# Side-chain substitutions in a minibinder against a YdcF family protein

The target is a YdcF family protein from Actinomycetes, possibly a single domain of it: MGREVVVVLGFGNAGPRANRINRYRVRAALRSMDPRAASTALVLCGGSVMGDEPEARILARFARDELGYAGPVVLEEASTSTRENVANAIPLVEDADTIRIVSDPVHAEEARGYLRAARPDLADRLARADDYRFGEMTWMKPLAIVVALLRRARSA

The starting design is a minibinder of 84 residues: SFLEELIERAKKVEDLDEKILLLFAIIGELRKILNIDREEFKKIFLEERAKDSDDDDEDEEEIDEGFNDFYDTMKFVYEKYRNQ

In silico complex, binder last:
């Protein structure tokens, strides 16, 4: 019934193609949108951390070109950390009735923490995203690969 | 060593996405130390995937795409950290 903003936190990506983490985050964002909202805008955060192109543009291209998203998009192209993602998102979300921050569940909660600290007046508008399915990327468990390789190093 | 530097950074960094990037860099360095090529790395990757998957062997093309993305991400991230 009100204005909804869904914020996606970009992950380091060399581009031009969205990597699997960024593809997951965009998919989670689109499924998090409440069809009952009077409006929903997609805010895509991330600068050029790993490549020449801002993460926000990589995310937008995936959302529009591969997933067919046709709704409003706002790009935040300067941030290079989670704290900066949140700081730069605040002016883009502060007028919304519902603010959803999308990433993996633990990272999204970190970001919500930053927003609550910077703007306690917005805290009541924060809502969880539909991101409980982060385990969908079980093959993307880099820590497990580190452990497997360390075992191999000990055997050598 | 570079490996020890990456591990220490990963322990200290607050930003969770940066921790994940550092884990990819650590994987890249370990792969080099152990002289593991792409084919052998894929075998390790698939073995670890199988531990978490009971019945998700449904799409071989999706599994191959997932591996390629993981490997490319690891290489890009490693080279960035190695060259800085």
């Amino acid at each position: 019934m009100g204005r909804e903003v869904v914020v996606v936190l970009g992950f380091g990506n060399a581009g031009p193609r969205a990597n699997r983490i960024n593809r997951y985050r965009v998919r989670a964002a689109l499924r998090s949108m409440d069809p009952r909202a009077a409006s929903t805008a997609l805010v895509l955060c991330g600068g050029s951390v790993m490549g020449d192109e801002p993460e926000a543009r990589i995310l937008a291209r995936f959302a529009r070109d591969e997933l067919g998203y046709a709704g409003p998009v706002v790009l935040e192209e300067a941030s290079t950390s989670t704290r900066e993602n949140v700081a730069n998102a605040i002016p883009l979300v502060e007028d919304a009735d519902t603010i959803r921050i999308v990433s993996d569940p633990v990272h999204a909660e970190e970001a919500r923490g930053y927003l609550r600290a910077a703007r306690p007046d917005l805290a009541d508008r924060l809502a969880r995203a539909d991101d409980y399915r982060f385990g969908e990327m079980t093959w993307m468990k880099p820590l497990a690969i580190v452990v497997a390789l360390l075992r191999r190093a000990r055997s050598a | 060593s570079f490996l020890e530097e990456l591990i220490e950074r990963a322990k200290k960094v607050e930003d969770l996405d940066e921790k994940i990037l550092l884990l990819f860099a650590i994987i890249g360095e370990l792969r080099k130390i152990l002289n593991i090529d792409r084919e052998e790395f894929k075998k390790i990757f698939l073995e670890e995937r199988a531990k978490d998957s009971d019945d998700d062997d449904e799409d071989e093309e999706e599994i191959d795409e997932g591996f390629n993305d993981f490997y490319d991400t690891m290489k890009f991230v490693y080279e960035k950290y190695r060259n800085q």

The site has a polar side, where target Arg25, Thr82 and Arg83 meet binder Asp17, Asp15 and Glu14, respectively. It also has a largely hydrophobic helix, from target Pro142 to Ala153, against which the binder's second and third helices lie. Target loops present Phe11 and Met50 as further nonpolar surfaces.

All structures and changes in binding are computed, and none is confirmed by measurement. Each candidate derives from, and is compared with, the best design so far, termed the incumbent.

## Arg31Phe

With Arg31Phe, the binder is predicted to bind much as before. Arg31, in the second helix, only grazes target Leu149, and phenylalanine finds no lasting contact, so little seems to be at stake. The starting design remains the incumbent.

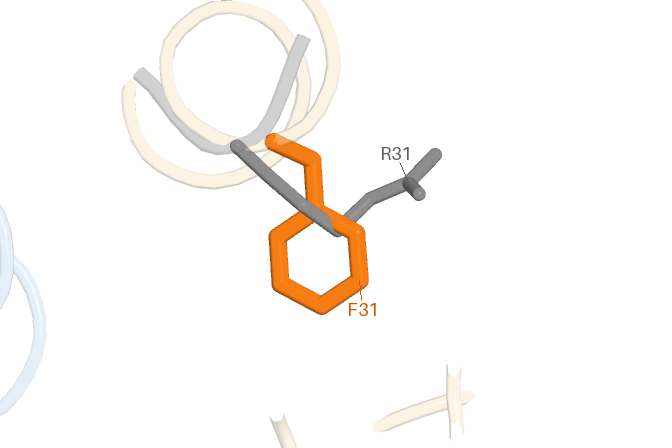
Arg31Phe, with the old side chain gray and the new one orange; target residues, blue in close-ups, are here too distant to be drawn. Here and below, any dashes link polar atoms that lie close in one sampled model; a bond that most other predictions lack is treated as absent in the text.

## Tyr81Phe

With Tyr81Phe, predicted binding stays put. Tyr81, in the fourth helix, has no stable partner on the target, and without its hydroxyl the ring merely brushes target Met50. The substitution is not retained.

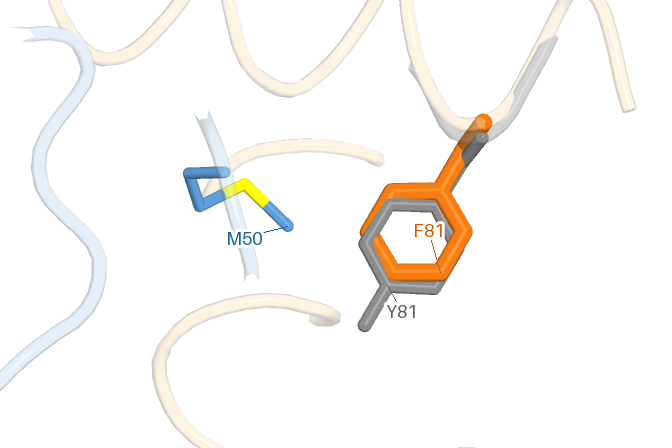
Tyr81Phe beside target Met50.

## Phe45Ser

Here Phe45Ser is examined, and predicted binding is greatly diminished. Phe45, in the third helix, makes only slight contact with target Ile145, yet the serine candidate cannot be placed reliably on the target and is discarded. The ring may support the binder's own packing, which a small polar side chain would do poorly.

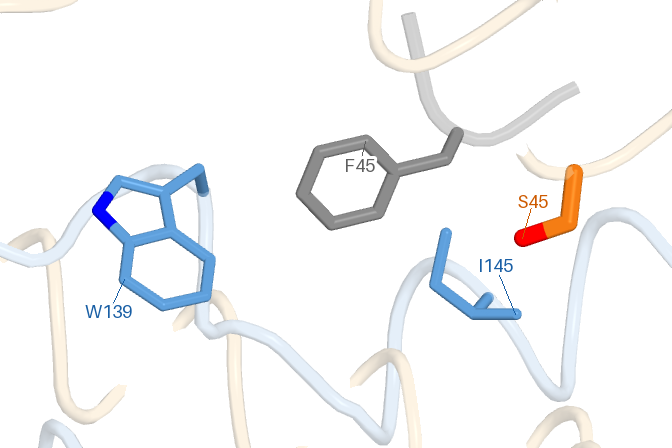
Phe45Ser laid onto the incumbent's pose, with target Trp139 and Ile145.

## Phe45Trp/Val77Ala

With Phe45Trp/Val77Ala, the binder is expected to bind far more avidly. Trp45 rests against target Ile145, which phenylalanine scarcely reaches, and binder Leu30 gains contact with target Val146. Position 77, in the fourth helix, skims target Met50 both before and after.

The larger indole plausibly fills space beside the target's hydrophobic helix, although its effect cannot be separated from that of Ala77. Both substitutions pass into the new incumbent.

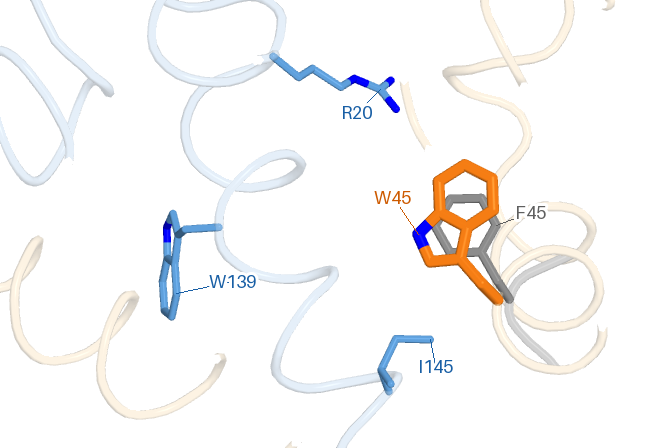
Phe45Trp with target Arg20, Trp139 and Ile145.

## Phe70Tyr

With Phe70Tyr, computed binding goes down. Phe70, in the fourth helix, lies against target Pro142 and Ile145; tyrosine keeps Ile145 but exchanges Pro142 for Met140. Binder Trp45 also loses target Ile145, and gains elsewhere do not compensate. The hydroxyl may displace the ring from a nonpolar seat, and Phe70 stays.

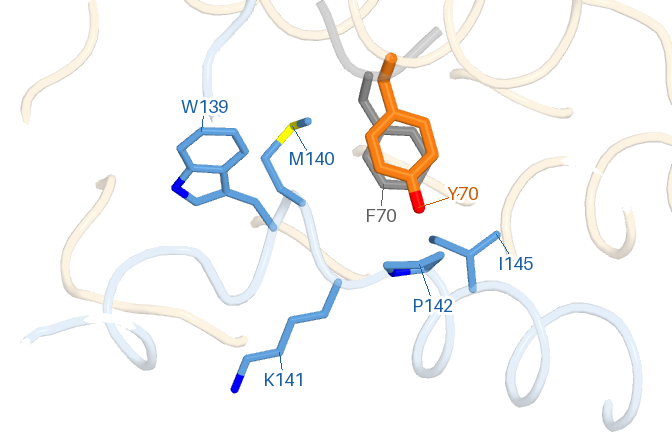
Phe70Tyr among target Met140, Pro142 and Ile145.

## Leu21Lys/Leu34Tyr/Asp54Tyr

This candidate carries Leu21Lys/Leu34Tyr/Asp54Tyr, which diminishes modelled binding. In the second helix, Lys21 keeps target Met50 and adds Phe11, whereas Tyr34 gives up target Leu149 and Arg152, keeping only Ala153. Loop residue Tyr54 settles against target Phe134, which aspartate only grazes, while binder Phe76 loses target Met50.

Either a charge beside nonpolar residues or poorer packing at position 34 could be responsible. None of the three is retained.

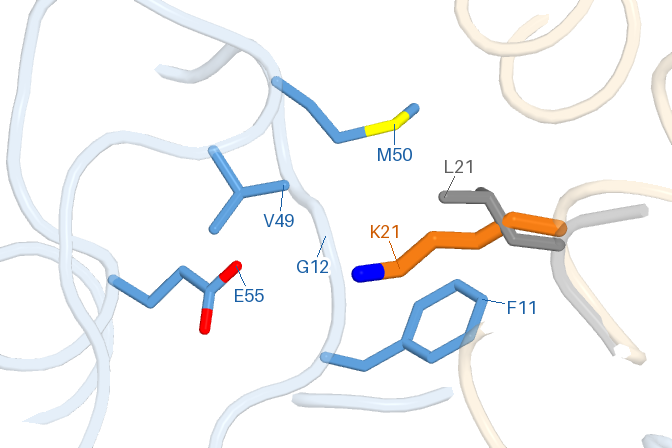
Leu21Lys with target Phe11, Val49 and Met50.

## Lys80His

With Lys80His, the binder is predicted to bind more avidly. In the incumbent, Lys80 of the fourth helix hardly reaches target Val49. Histidine donates a hydrogen bond to that residue's backbone or accepts one from it, and lies against both Val49 and Met50, while binder Leu21 gains target Phe11. A compact polar ring appears to suit this loop better than a flexible charged chain. His80 is carried forward.

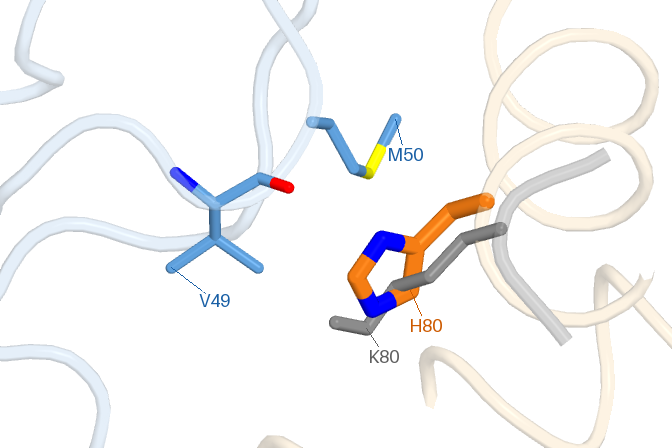
Lys80His beside target Val49 and Met50.

## Ile20Met/Leu23Gln/Ile27Ala

With Ile20Met/Leu23Gln/Ile27Ala, all in the second helix, predicted binding goes up. Met20 retains target Phe11 and extends to Ile21 and Pro142. Gln23 preserves leucine's contacts with target Pro142 and Leu143, while Ala27 largely withdraws from target Pro142, Ile145 and Val146. Binder Phe24 gains target Ile21, and the backbone of binder Leu16 hydrogen-bonds to target Glu110, although binder Glu58 loses its salt bridge to target Arg20.

Flexible methionine and reduced bulk at position 27 may let the helix seat better, but no substitution is tested alone. All three join the incumbent.

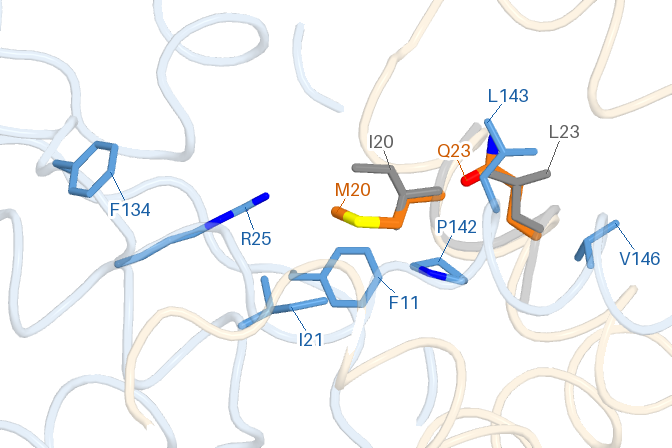
Ile20Met and Leu23Gln with target Phe11, Ile21, Pro142 and Leu143.

## Asp17His

Here Asp17His is examined, and computed binding is sharply diminished. Asp17, early in the second helix, forms a salt bridge with target Arg25, hydrogen-bonds to His107 and contacts Phe11. With histidine the binder shifts, and this position meets target Pro105, Arg128 and Asp131 instead. Binder Glu14 and Asp15 lose their bonds to target Arg83 and Thr82. The carboxylate probably helps fix the binder's orientation, and Asp17 stays.

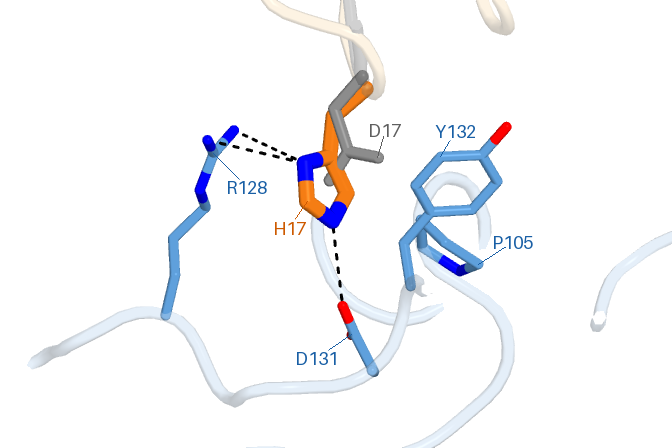
Asp17His, with the old binder laid onto the new pose, near target Pro105, Arg128, Asp131 and Tyr132.

## Ser53His/Phe76Val

With Ser53His/Phe76Val, the binder is expected to bind about as before. Loop position 53 loses a marginal contact with target Thr138. In the fourth helix, Val76 still meets target Ala14 and Met50, suggesting that a ring is dispensable there. Binder Met20 loses target Ile21 without evident cost, and the incumbent stands.

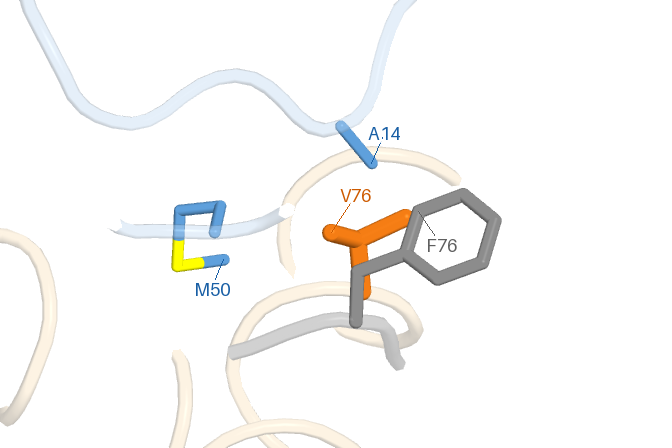
Phe76Val with target Ala14 and Met50.

## Leu16Ala

With Leu16Ala, modelled binding falls. Leu16, at the start of the second helix, covers target Val106, His107 and Glu110. Alanine keeps the backbone hydrogen bond to Glu110 but packs against His107 alone, and binder His80 loses target Met50. Reduced nonpolar burial is the likely cause, and leucine is retained.

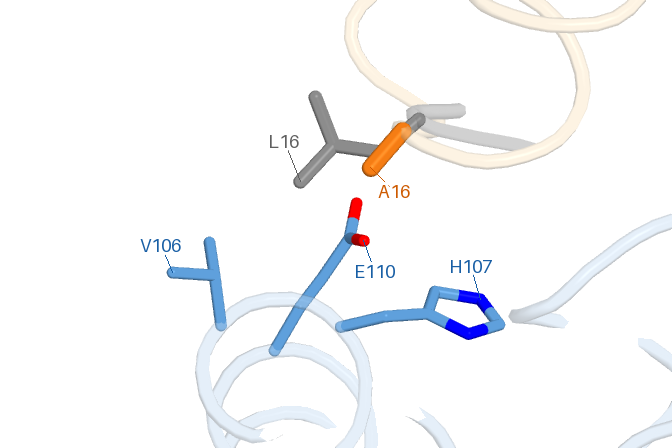
Leu16Ala against target Val106, His107 and Glu110.

## Asp17Glu

The substitution considered here is Asp17Glu, which greatly diminishes predicted binding. Glutamate keeps the interactions with target Arg25, His107 and Phe11, so its own contacts do not explain the result. Elsewhere, binder Leu16 loses its hydrogen bond to target Glu110, and binder Met20 and Phe24 lose target Ile21. The extra methylene may push the helix out of position. Aspartate is kept.

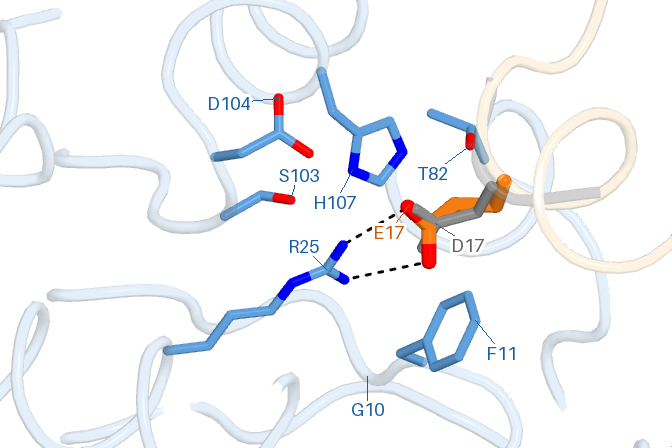
Asp17Glu among target Phe11, Arg25, Asp104 and His107.

## Met20Phe/Leu21Arg/Glu40Arg

With Met20Phe/Leu21Arg/Glu40Arg, the binder is predicted to bind far less avidly. No dependable bound arrangement emerges, so only the old contacts offer guidance. A rigid ring may not fit where Met20 lies among target Phe11, Ile21 and Pro142. Arg21 would bring charge to target Phe11 and Met50, and Arg40, in the third helix, would replace a salt bridge to target Arg152 with like charges. The causes cannot be separated, and the candidate is discarded.

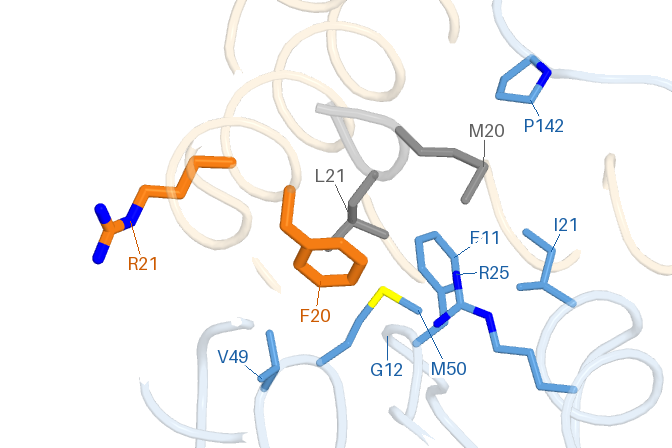
Met20Phe and Leu21Arg laid onto the incumbent's pose, with target Phe11, Ile21, Met50 and Pro142.

## Glu48Leu/Asp69Asn/Phe70Tyr

With Glu48Leu/Asp69Asn/Phe70Tyr, computed binding drops steeply. In the third helix, Leu48 keeps target Ile145 but trades Met140 and Ala148 for Ala144. In the fourth, Asn69 loses target Arg20, perhaps for want of a negative charge. Tyr70 hydrogen-bonds to the backbone of target Lys141 but leaves Pro142, and binder Trp45 loses target Ile145. These last two losses also accompany Phe70Tyr alone, suggesting that it accounts for part of the decline. The incumbent is unchanged.

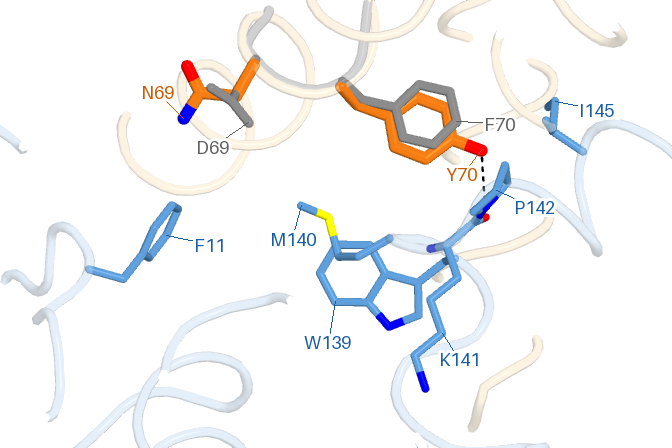
Phe70Tyr and Asp69Asn, with the old binder laid onto the new pose, near target Met140, Lys141, Pro142 and Ile145.

## Ala77Asp

Here Ala77Asp is examined, and predicted binding is essentially unaffected. Alanine's faint contact with target Met50 disappears. Binder Asp52 and Glu58 gain salt bridges to target Lys141 and Arg20, while binder Leu21, Phe24 and Asp69 each give up some packing. These changes may offset one another, and Ala77 remains.

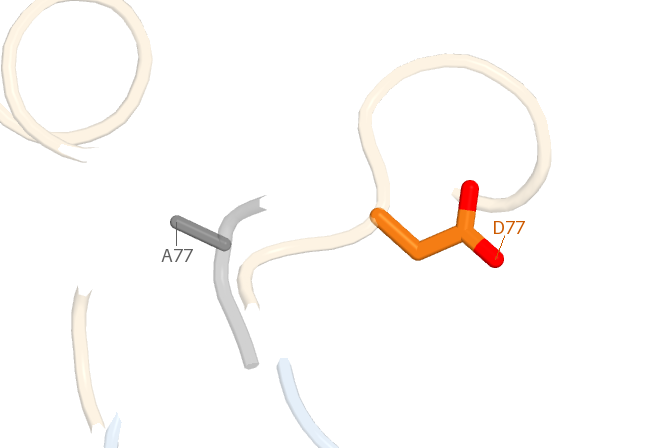
Ala77Asp, with the old binder laid onto the new pose and no target residue near enough to be drawn.

## Arg31Lys/Phe76Lys/Ala77Gly

With Arg31Lys/Phe76Lys/Ala77Gly, the binder is expected to bind much as before. Lys31 and Gly77, like their predecessors, only brush target Leu149 and Met50, respectively. Lys76 keeps target Ala14 but loses Met50, possibly balanced by a new salt bridge from binder Asp69 to target Arg20. The candidate is not adopted.

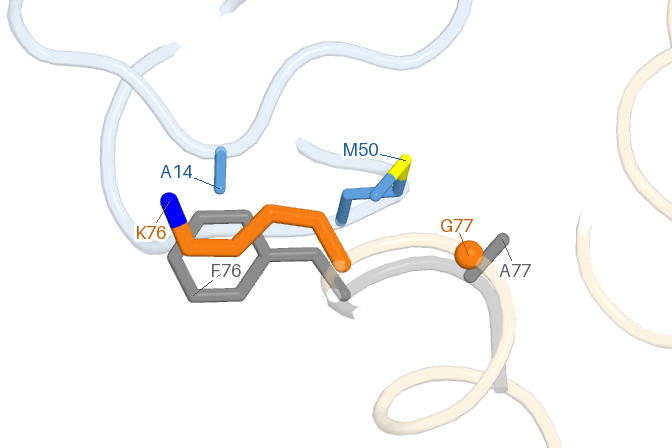
Phe76Lys and Ala77Gly beside target Ala14 and Met50.

## The resulting design and the target's preferences

The best design carries Ile20Met/Leu23Gln/Ile27Ala/Phe45Trp/Val77Ala/Lys80His. Its interface is modelled with confidence, and it is predicted to bind far better than the starting design.

Its sequence is: SFLEELIERAKKVEDLDEKMLLQFAIAGELRKILNIDREEFKKIWLEERAKDSDDDDEDEEEIDEGFNDFYDTMKFAYEHYRNQ

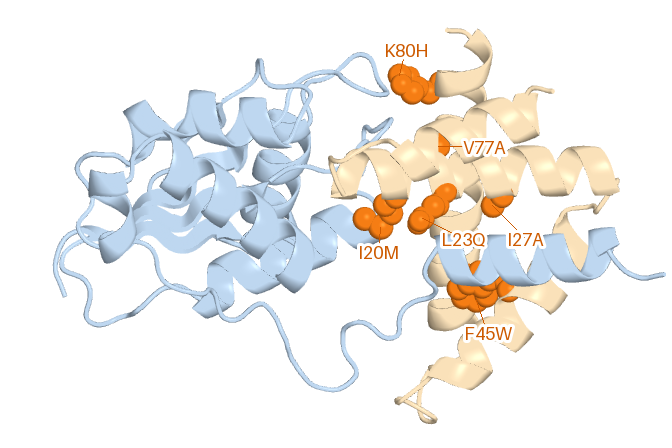
The final complex, with the target pale blue, the binder pale orange and the substituted side chains as orange spheres.

On the polar side, the predictions favor aspartate at binder position 17, facing target Arg25 and His107, where both charge and length appear to matter. Beside it they prefer leucine to alanine at position 16. Against the target's hydrophobic helix they favor a large aromatic residue at binder position 45 and phenylalanine at 70, and at the target's Val49–Met50 loop, histidine at 80. Binder Met20 is favored in combination with Gln23 and Ala27, while positions 31, 53, 76, 77 and 81 appear tolerant.

The predictions argue against histidine or glutamate at binder position 17, alanine at 16, serine at 45 and tyrosine at 70. Less certainly, because the evidence comes from combined substitutions, they favor avoiding positive charge at position 21 and keeping binder Leu34, Glu40, Glu48 and Asp69.